Heavy-Chain Replacements in an Antibody Fv Against a DUF3303 Domain-Containing Protein

The target is a DUF3303 domain-containing protein from a Caldilineaceae bacterium, and the chain shown may be one domain of it. The binder is an antibody Fv, a heavy-chain variable domain paired with a light-chain one. Every structure and every outcome below was computed by a prediction model; no binding was measured in the laboratory. Residues are numbered sequentially along each chain.

Target sequence: MKFLIVSKPRGSILQNASPEAIQQGKDMIQQGMDKGIIEAAYGLVSGGSVWVVNVDSNESLATWLRRYKFIYVHDVEVTPITDLNDLLDGYISHRS
Starting design: VH: QVQLQQSGPGLVKPSQTLSLTCTVAGGSIREGGTFWSWIRQPAGKGLEWIGRIYYTGYTIYNPSLKSRVTISVDTSKNQFSLRLSSVTAEDTAVYYCARIRYLFETDSHVIDVWGKGTTVTVSS VL: AIRMTQSPSSLSASVGDRVTITCQASQDISKYLNWYQQKPGKAPKLLIYVASRLYTGVPSRFSGSGFGTDFTFTISSLQPEDIATYYCQQSFSPRFTFGQGTKLEIK

A model of the two together, with the target as the first chain:
């Protein structure tokens, strides 16, 4: 199951982060990619980040967000997504 | 039940490129938390991990082989492949394709599915 | 690279014996150790993961323990079908490494 996650820090968390805290965030991204959970991660130029995450259930997603402490320090918006061509192929099949 | 079906030539000449393909049956190569891997075993010897690929193309290789190895994925064919360049007699081995799976509950990785193996001989 | 050292390299035992194999990592790998069984002419098969958990369908005579650098694999009562080579493998790093193997034979 794939999810688009838009994450925006509450207040000035990034402005006050030490170099060590920033490096820990980078290591977290690499670990998420190494586990096959994070497929993509981008920074928003205006602040925050966008993630494509692939997990097996809603429960796994909730636990992953808590494990990376997203829910404590970020406003997180979660949208289910799928492959666009797969979605469009389904529309074609339904109309045939 | 995911099954791995290996194909490729069993004889390769020195200095040429070894090329093997693995087809994923009974499942999707695009499964999250899943990596597709190659492992080799010289006759009468131990197992050597070669590398892995995520279906998006993200790879990790054994450092001792990195300069000669390429693992690739073709999601449209549900396949992944191994290329090993500039082979010598030391590359003679049984080559296995395998599935590495991330187990969320234990936060761990396992090799839970193996192909049957392909014996590759490097000889003139 | 994380080196994995198995002991012994080979072992001969009678049916019904308790068999113990050890595995030592060159650094702390926490619980992240797997055990595989490879019968002659066959691909390896997962038996144990995270040091101590049995994989689905694995008989209860197989067990594992350990944490950090020192790990133990045990067959509580050896059966004839347990003739195989056994490998430990660390999964602490995404760059997997295997022990050199332990060949188990029946007396």

The site combines two helical stretches, one with Gln30, Met33, Asp34 and Lys35 and the other with Ser60, Thr63, Trp64 and Arg67, with strand residues Lys2, Glu39, Asn54 and Val55 and loop residues Gly36, Ile37 and Asp56. Charged groups therefore lie close to nonpolar ones, and a binder must satisfy both.

In the starting design the heavy chain did most of the work. In CDR-H2, Arg52 hydrogen-bonded to the backbone of target Asp34, Tyr54 and Tyr55 met Glu39, and Tyr58 reached Gln30, Asp34 and Met33. In CDR-H3, Tyr102 lay over Lys35 and Ile37, while Asp107 formed salt bridges with Lys35 and Arg67. Each design below was compared with the template, meaning the best design up to that point.

1. The first design carried three heavy-chain replacements: G32S in CDR-H1, and F104I and H109L in CDR-H3. Gly32 had made only slight contact with target Gly36 and Asn54, Phe104 had rested on Ser60, and His109 had lain against Lys35. The new design was superior by the score and became the template. Ser32 now sat against Asn54 and Val55. Ile104 covered Ser60 and Thr63, and its backbone hydrogen-bonded to Arg67, while Leu109 only grazed Asp34. Tyr54 gained a hydrogen bond to Asn54, and Gly33 lost a backbone-to-backbone one with Gly36. Because the three replacements came together, the gain cannot be assigned to any one of them.

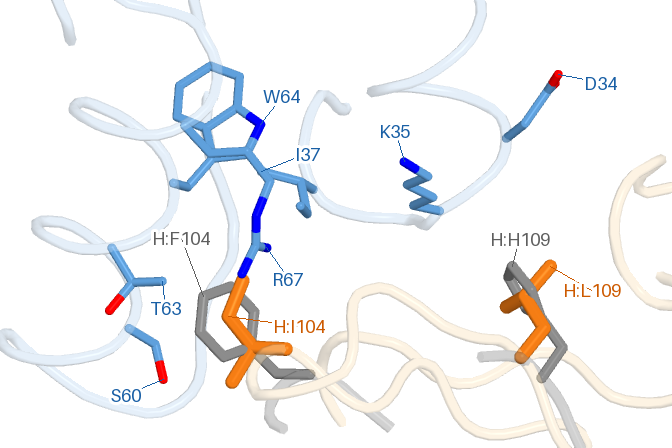
Heavy-chain F104I and H109L, with the old side chains in gray, the new ones in orange and target residues including Lys35, Ser60, Thr63 and Arg67 in blue. These views use one predicted model apiece and draw its polar contacts as dashes; a bond that most other predictions lack is treated as absent in the text.

2. The next design tested Y102F in CDR-H3. Heavy-chain Tyr102 lay against target Lys35 and Ile37 and hydrogen-bonded to Arg67; phenylalanine keeps the ring but lacks the hydroxyl. The score hardly moved, and the template was kept. Phe102 still covered Lys35 and Ile37, but the bond to Arg67 was gone. The likely inference is that the ring mattered more to the prediction than that single hydrogen bond.

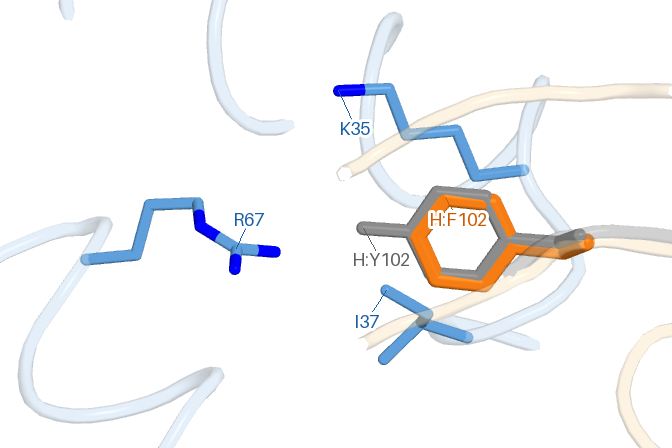
Heavy-chain Y102F beside target Lys35, Ile37 and Arg67.

3. I104N placed a polar amide in CDR-H3 where heavy-chain Ile104 had covered target Ser60 and Thr63, its backbone bonded to Arg67. This was a far poorer predicted binder, so the template did not change. Asn104 could not be placed reliably against the target, and no contact accounts for the fall directly. A plausible reason is that a polar side chain gives up the nonpolar surface isoleucine had offered.

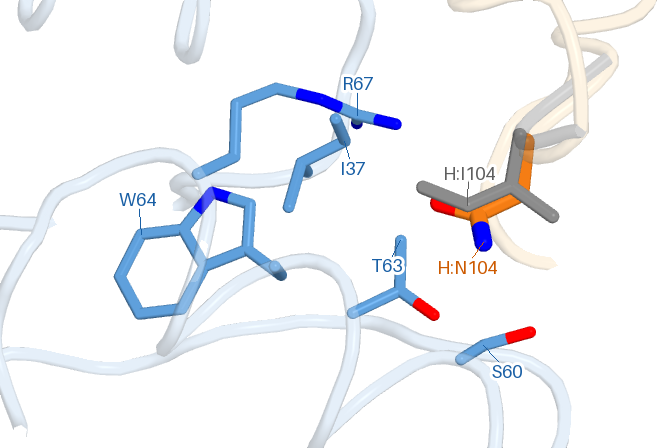
Heavy-chain I104N, with target Ser60, Thr63, Trp64 and Arg67 among the residues drawn.

4. I104T addressed the same position with a side chain closer to isoleucine in size and branching, but bearing a hydroxyl. The contacts at stake were again those of heavy-chain Ile104 with target Ser60, Thr63 and Arg67. By the score, the design was far inferior, and the template stood. Thr104 had no dependable placement either. Since threonine is not much smaller than isoleucine, polarity is a likelier cause than lost size, though the model showed no contacts that would confirm it.

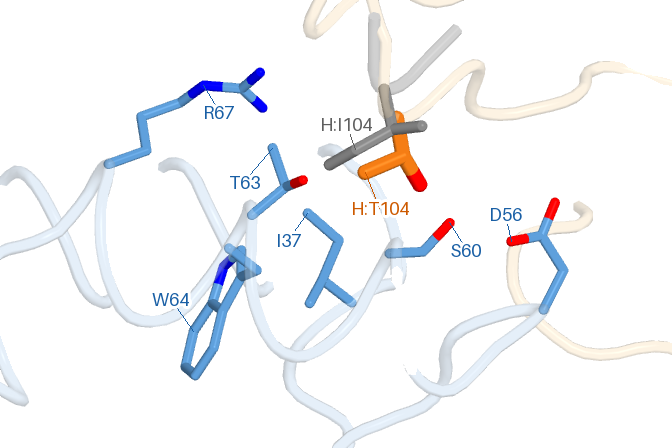
Heavy-chain I104T, with target Ser60, Thr63, Trp64 and Arg67 among the residues drawn.

5. G33N gave CDR-H1 a side chain where heavy-chain Gly33 had none and had only lightly met target Lys35 and Gly36. The design was predicted to bind about as well as the template, which was retained. The Asn33 side chain hydrogen-bonded to the backbone of both Gly36 and Asn54. Elsewhere, Ile104 exchanged its contact with Thr63 for one with Trp64. The new hydrogen bonds brought no visible gain, perhaps because burying a polar amide has a cost that offsets them.

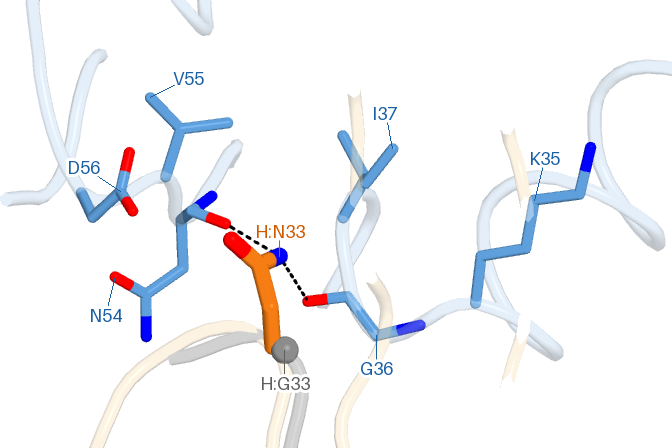
Heavy-chain G33N near target Gly36, Ile37, Asn54 and Val55.

6. Three heavy-chain replacements were then combined: S32F in CDR-H1, and R52N and Y54K in CDR-H2. Ser32 had touched target Asn54 and Val55, and Arg52 had hydrogen-bonded to the backbone of Asp34. Tyr54 had lain against Gly36 and Glu39, with hydrogen bonds to the Gly36 backbone, Glu39 and Asn54. Together the replacements were expected to hurt binding, and the template remained in place. Phe32 kept only Asn54, Asn52 held no lasting contact, and Lys54 kept Gly36 but lost Glu39 and Asn54. Tyr55 also let go of Glu39, and Arg30 was no longer near the like-charged Lys2. Ile60 gained contact with Asp34, and Leu109 with Lys35. The thinner set of contacts around Glu39 may explain the decline, but the three effects cannot be separated.

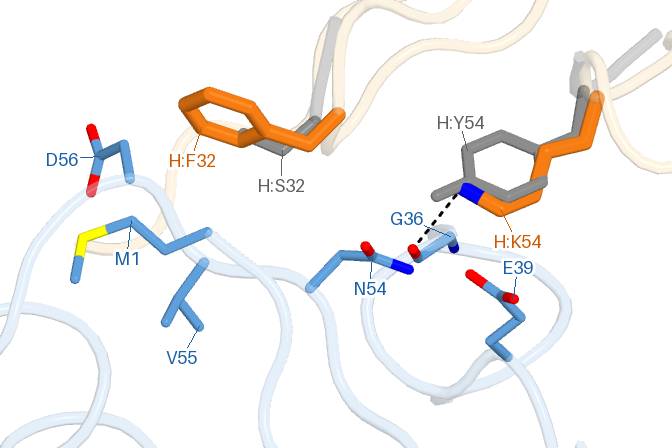
Heavy-chain S32F and Y54K near target Gly36, Glu39, Asn54 and Val55.

7. I104F returned an aromatic ring to CDR-H3 in place of heavy-chain Ile104, which was covering target Ser60 and Thr63 with its backbone bonded to Arg67. The result was a poorer predicted binder, and the template was unchanged. Phe104 kept Ser60 and the backbone hydrogen bond, and reached Ile37 and Val55, but left Thr63. More nonpolar contact did not mean a better prediction; the larger ring may simply have fitted less well.

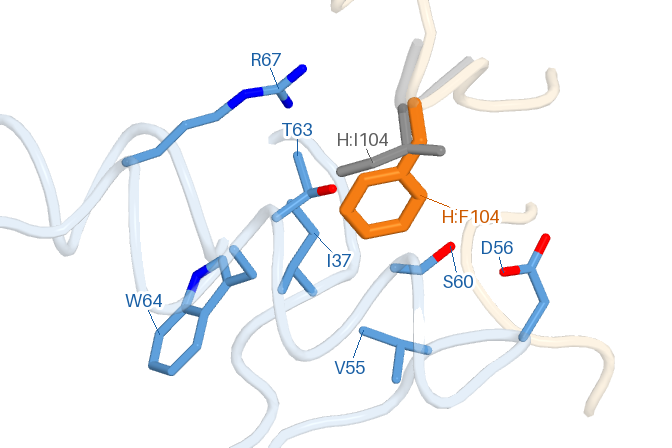
Heavy-chain I104F among target Ile37, Val55, Ser60, Thr63 and Arg67.

8. Y102E replaced the CDR-H3 ring with a negative charge. Heavy-chain Tyr102 had been lying over target Lys35 and Ile37 and hydrogen-bonding to Arg67, so two positive groups were at hand. Even so, the predicted binding was far weaker, and the template carried on. Glu102 was not confidently positioned, and no salt bridge could be credited to it. Loss of the aromatic surface over Lys35 and Ile37 is a reasonable inference, in keeping with the little change seen when phenylalanine preserved it.

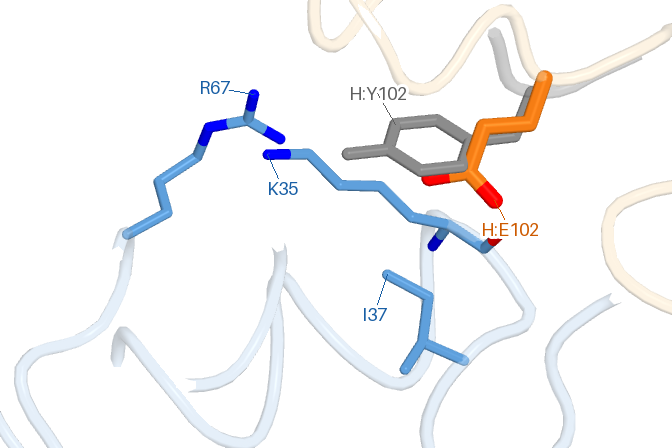
Heavy-chain Y102E, laid onto the earlier design's pose, beside target Lys35, Ile37 and Arg67.

9. T56E introduced an acid into CDR-H2, where heavy-chain Thr56 had made only marginal contact with target Glu39. The design was far inferior by the score, and the template held. Glu56 did form a salt bridge with Lys2, but it also sat close to Glu39, which has the same charge. Ser32 left Asn54 and Val55 and hydrogen-bonded to the backbone of Met1 instead, and Arg30 moved away from Lys2. Asp107 gained packing and a backbone hydrogen bond at Lys35. Repulsion from Glu39 probably outweighed the attraction to Lys2.

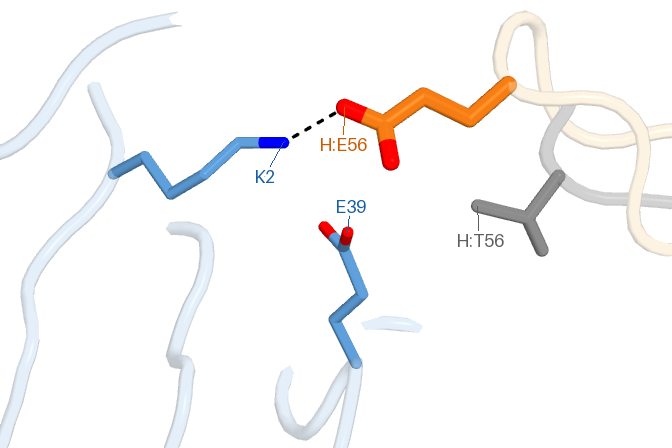
Heavy-chain T56E between target Lys2 and Glu39.

10. F35L reduced a CDR-H1 ring to a smaller aliphatic side chain. Heavy-chain Phe35 had been in contact with target Asp34, Lys35 and Gly36. The replacement was expected to help, and this design became the new template. Leu35 itself touched only Lys35, but Ile104 added Trp64 to its contacts and Leu109 added Lys35. One inference is that the smaller side chain gave its neighbours room to settle against the target.

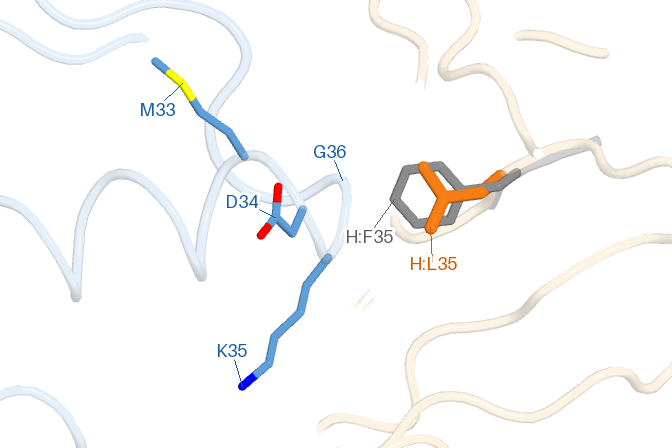
Heavy-chain F35L near target Met33, Asp34, Lys35 and Gly36.

11. Three more heavy-chain replacements were made at once: S32R in CDR-H1, Y58T in CDR-H2 and Y102L in CDR-H3. Ser32 had met target Asn54 and Val55; Tyr58 had hydrogen-bonded to Gln30 and Asp34 and lain against Met33; Tyr102 had covered Lys35 and Ile37 and bonded to Arg67. The combination was a much poorer predicted binder, leaving the template as it was. None of the three new side chains had a trustworthy position. Removing two tyrosines probably cost aromatic surface, but the share owed to each replacement is unknown.

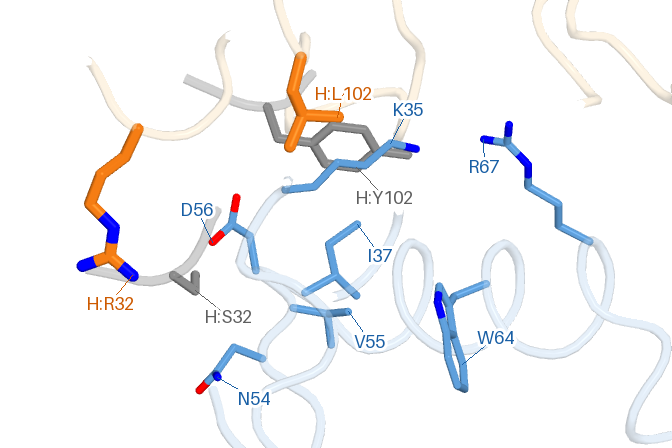
Heavy-chain S32R and Y102L, with target Lys35, Ile37, Asn54 and Val55 among the residues drawn.

12. G33L put a nonpolar side chain in CDR-H1, where heavy-chain Gly33 had only skimmed target Gly36 and Asn54. The design was superior by the score and replaced the template. Leu33 settled against Ile37 and Val55, and Tyr102 gained contact with Trp64. In exchange, both Tyr102 and Asp107 lost their polar links to Arg67. Nonpolar contact with Ile37 and Val55 likely repaid those losses.

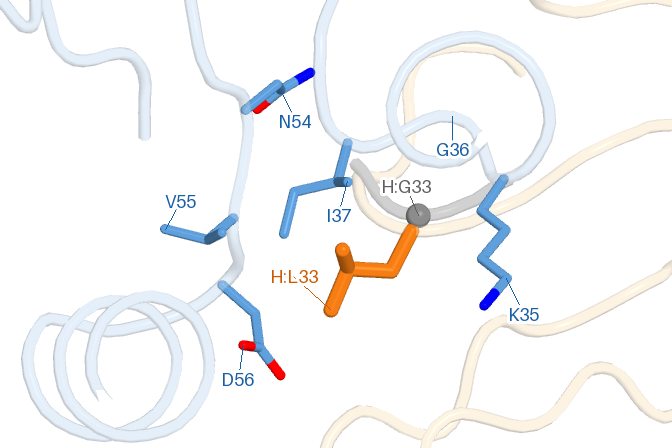
Heavy-chain G33L near target Gly36, Ile37, Asn54 and Val55.

13. L33G, L35T and I104F were tried together in the heavy chain. Leu33 had covered target Ile37 and Val55, Leu35 had touched Lys35, and Ile104 had met Ser60, Thr63 and Trp64 with a backbone hydrogen bond to Arg67. The outcome was far worse than the template, which was kept. Gly33 regained its backbone-to-backbone bond with Gly36, Tyr54 one to the Gly36 backbone, and Tyr102 its bond to Arg67. Thr35 merely brushed Asp34, while Phe104 lost Thr63 but reached Ile37 and Val55. Tyr102 left Trp64, and Leu109 left Lys35. The recovered hydrogen bonds evidently did not compensate for the nonpolar contact given up, though no single replacement can be blamed.

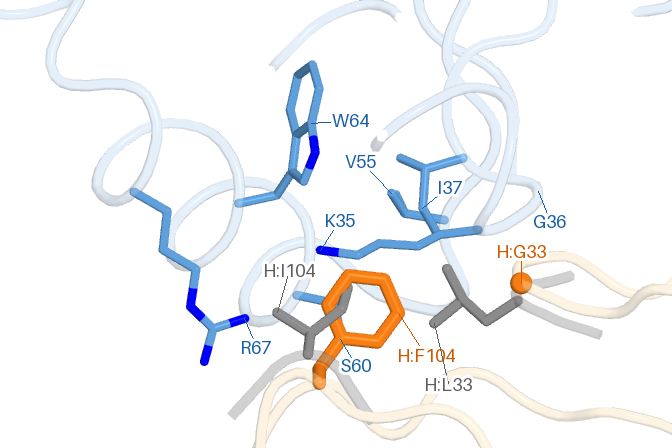
Heavy-chain L33G and I104F among target Gly36, Ile37, Val55, Ser60 and Trp64.

14. I104V trimmed the CDR-H3 side chain slightly while keeping it nonpolar and branched. Heavy-chain Ile104 had been touching target Ser60, Thr63 and Trp64, with its backbone bonded to Arg67. The design scored level with the template, which was not replaced. Val104 preserved every one of those contacts, which plausibly explains the lack of change.

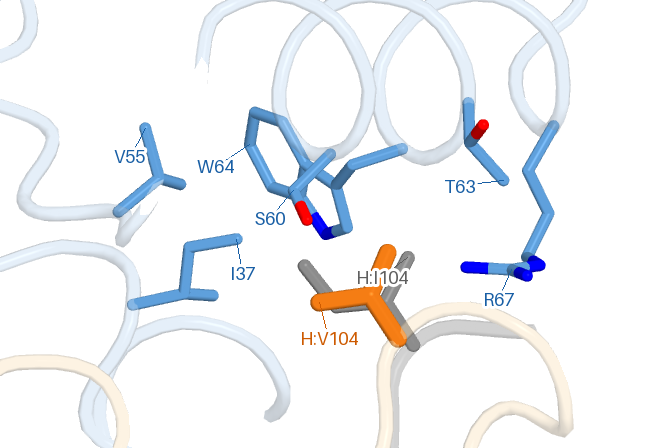
Heavy-chain I104V beside target Ser60, Thr63, Trp64 and Arg67.

15. L35Y placed a large ring with a hydroxyl in CDR-H1, where heavy-chain Leu35 had rested on target Lys35. It was expected to hurt binding badly, and the template persisted. Tyr35 had no reliable placement, so the contacts offer no direct account. The added bulk is a likely reason.

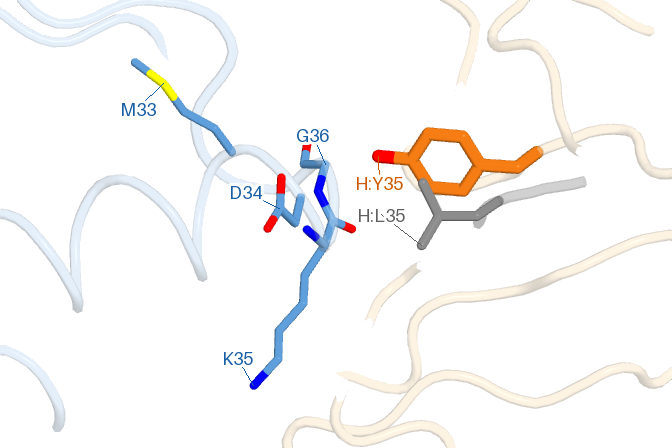
Heavy-chain L35Y near target Met33, Asp34, Lys35 and Gly36.

16. E105D shortened an acidic side chain in CDR-H3. Heavy-chain Glu105 had been at the margin of the interface, just meeting target Arg67. No real difference appeared in the predicted binding, and the template stayed. Asp105 made the same faint contact, and the unchanged charge fits the unchanged result.

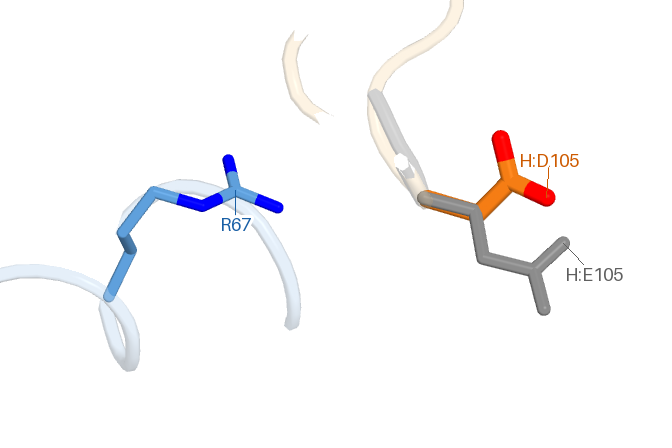
Heavy-chain E105D near target Arg67.

17. The last design combined L35Y in CDR-H1, T56S in CDR-H2 and D107N in CDR-H3. Heavy-chain Leu35 had touched target Lys35, Thr56 had made slight contact with Glu39, and Asp107 had formed a salt bridge with Lys35 while lying against Arg67. The design was far inferior by the score, and the template was not displaced. None of the new side chains was placed with confidence. L35Y alone had already brought a comparably large fall, so it may account for much of this one; what the other two added is unknown.

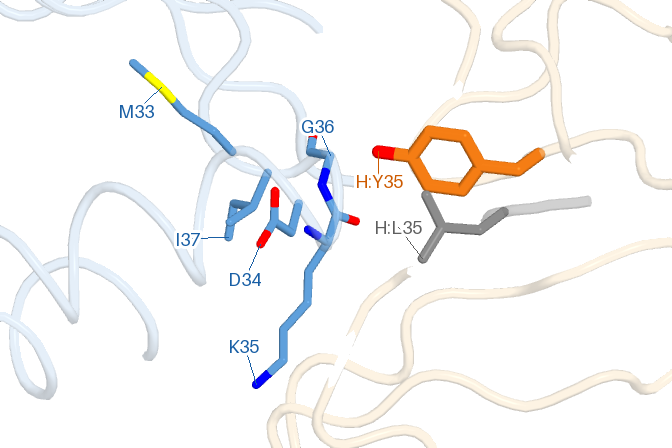
Heavy-chain L35Y near target Met33, Asp34, Lys35, Gly36 and Ile37.

The best design overall was therefore the one made by G33L, which also carried G32S, F35L, F104I and H109L. It was predicted to be a far better binder than the starting design.

Final design: VH: QVQLQQSGPGLVKPSQTLSLTCTVAGGSIRESLTLWSWIRQPAGKGLEWIGRIYYTGYTIYNPSLKSRVTISVDTSKNQFSLRLSSVTAEDTAVYYCARIRYLIETDSLVIDVWGKGTTVTVSS VL: AIRMTQSPSSLSASVGDRVTITCQASQDISKYLNWYQQKPGKAPKLLIYVASRLYTGVPSRFSGSGFGTDFTFTISSLQPEDIATYYCQQSFSPRFTFGQGTKLEIK

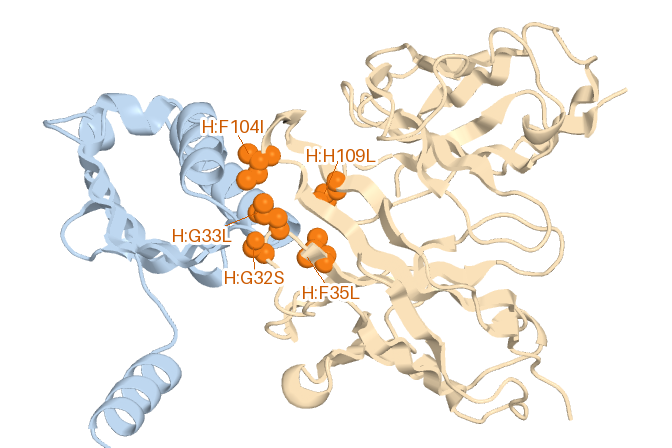
The whole final complex, with the target in pale blue, the binder in pale orange and the side chains that differ from the start as orange spheres.

The predictions favored a heavy chain that set compact nonpolar side chains among well-placed polar ones. Position 104, facing target Ser60, Thr63 and Trp64, favored isoleucine or valine; asparagine and threonine were heavily penalized, and phenylalanine was inferior. Position 102 favored an aromatic ring over Lys35 and Ile37, with or without the hydroxyl, and glutamate there was best avoided. Position 33 favored leucine against Ile37 and Val55, whereas asparagine had done no better than glycine in an earlier template. Position 35 favored leucine over phenylalanine, and tyrosine was strongly disfavored.

Charge needed care. An acid at position 56 was a poor choice beside Glu39, despite its salt bridge with Lys2, while position 105 accepted either acid at the edge of the site. Asp107 paired with Lys35 in the final design, and Arg52, Tyr54, Tyr55 and Tyr58 supplied hydrogen bonds around Asp34 and Glu39. Keeping these is prudent, but the evidence is weaker: Tyr55 was never replaced, and the others were changed only in combinations. The same doubt covers Ser32 and Leu109, which arrived together with Ile104. On the light chain, Pro94 touched Asp34, and no light-chain replacement was tried.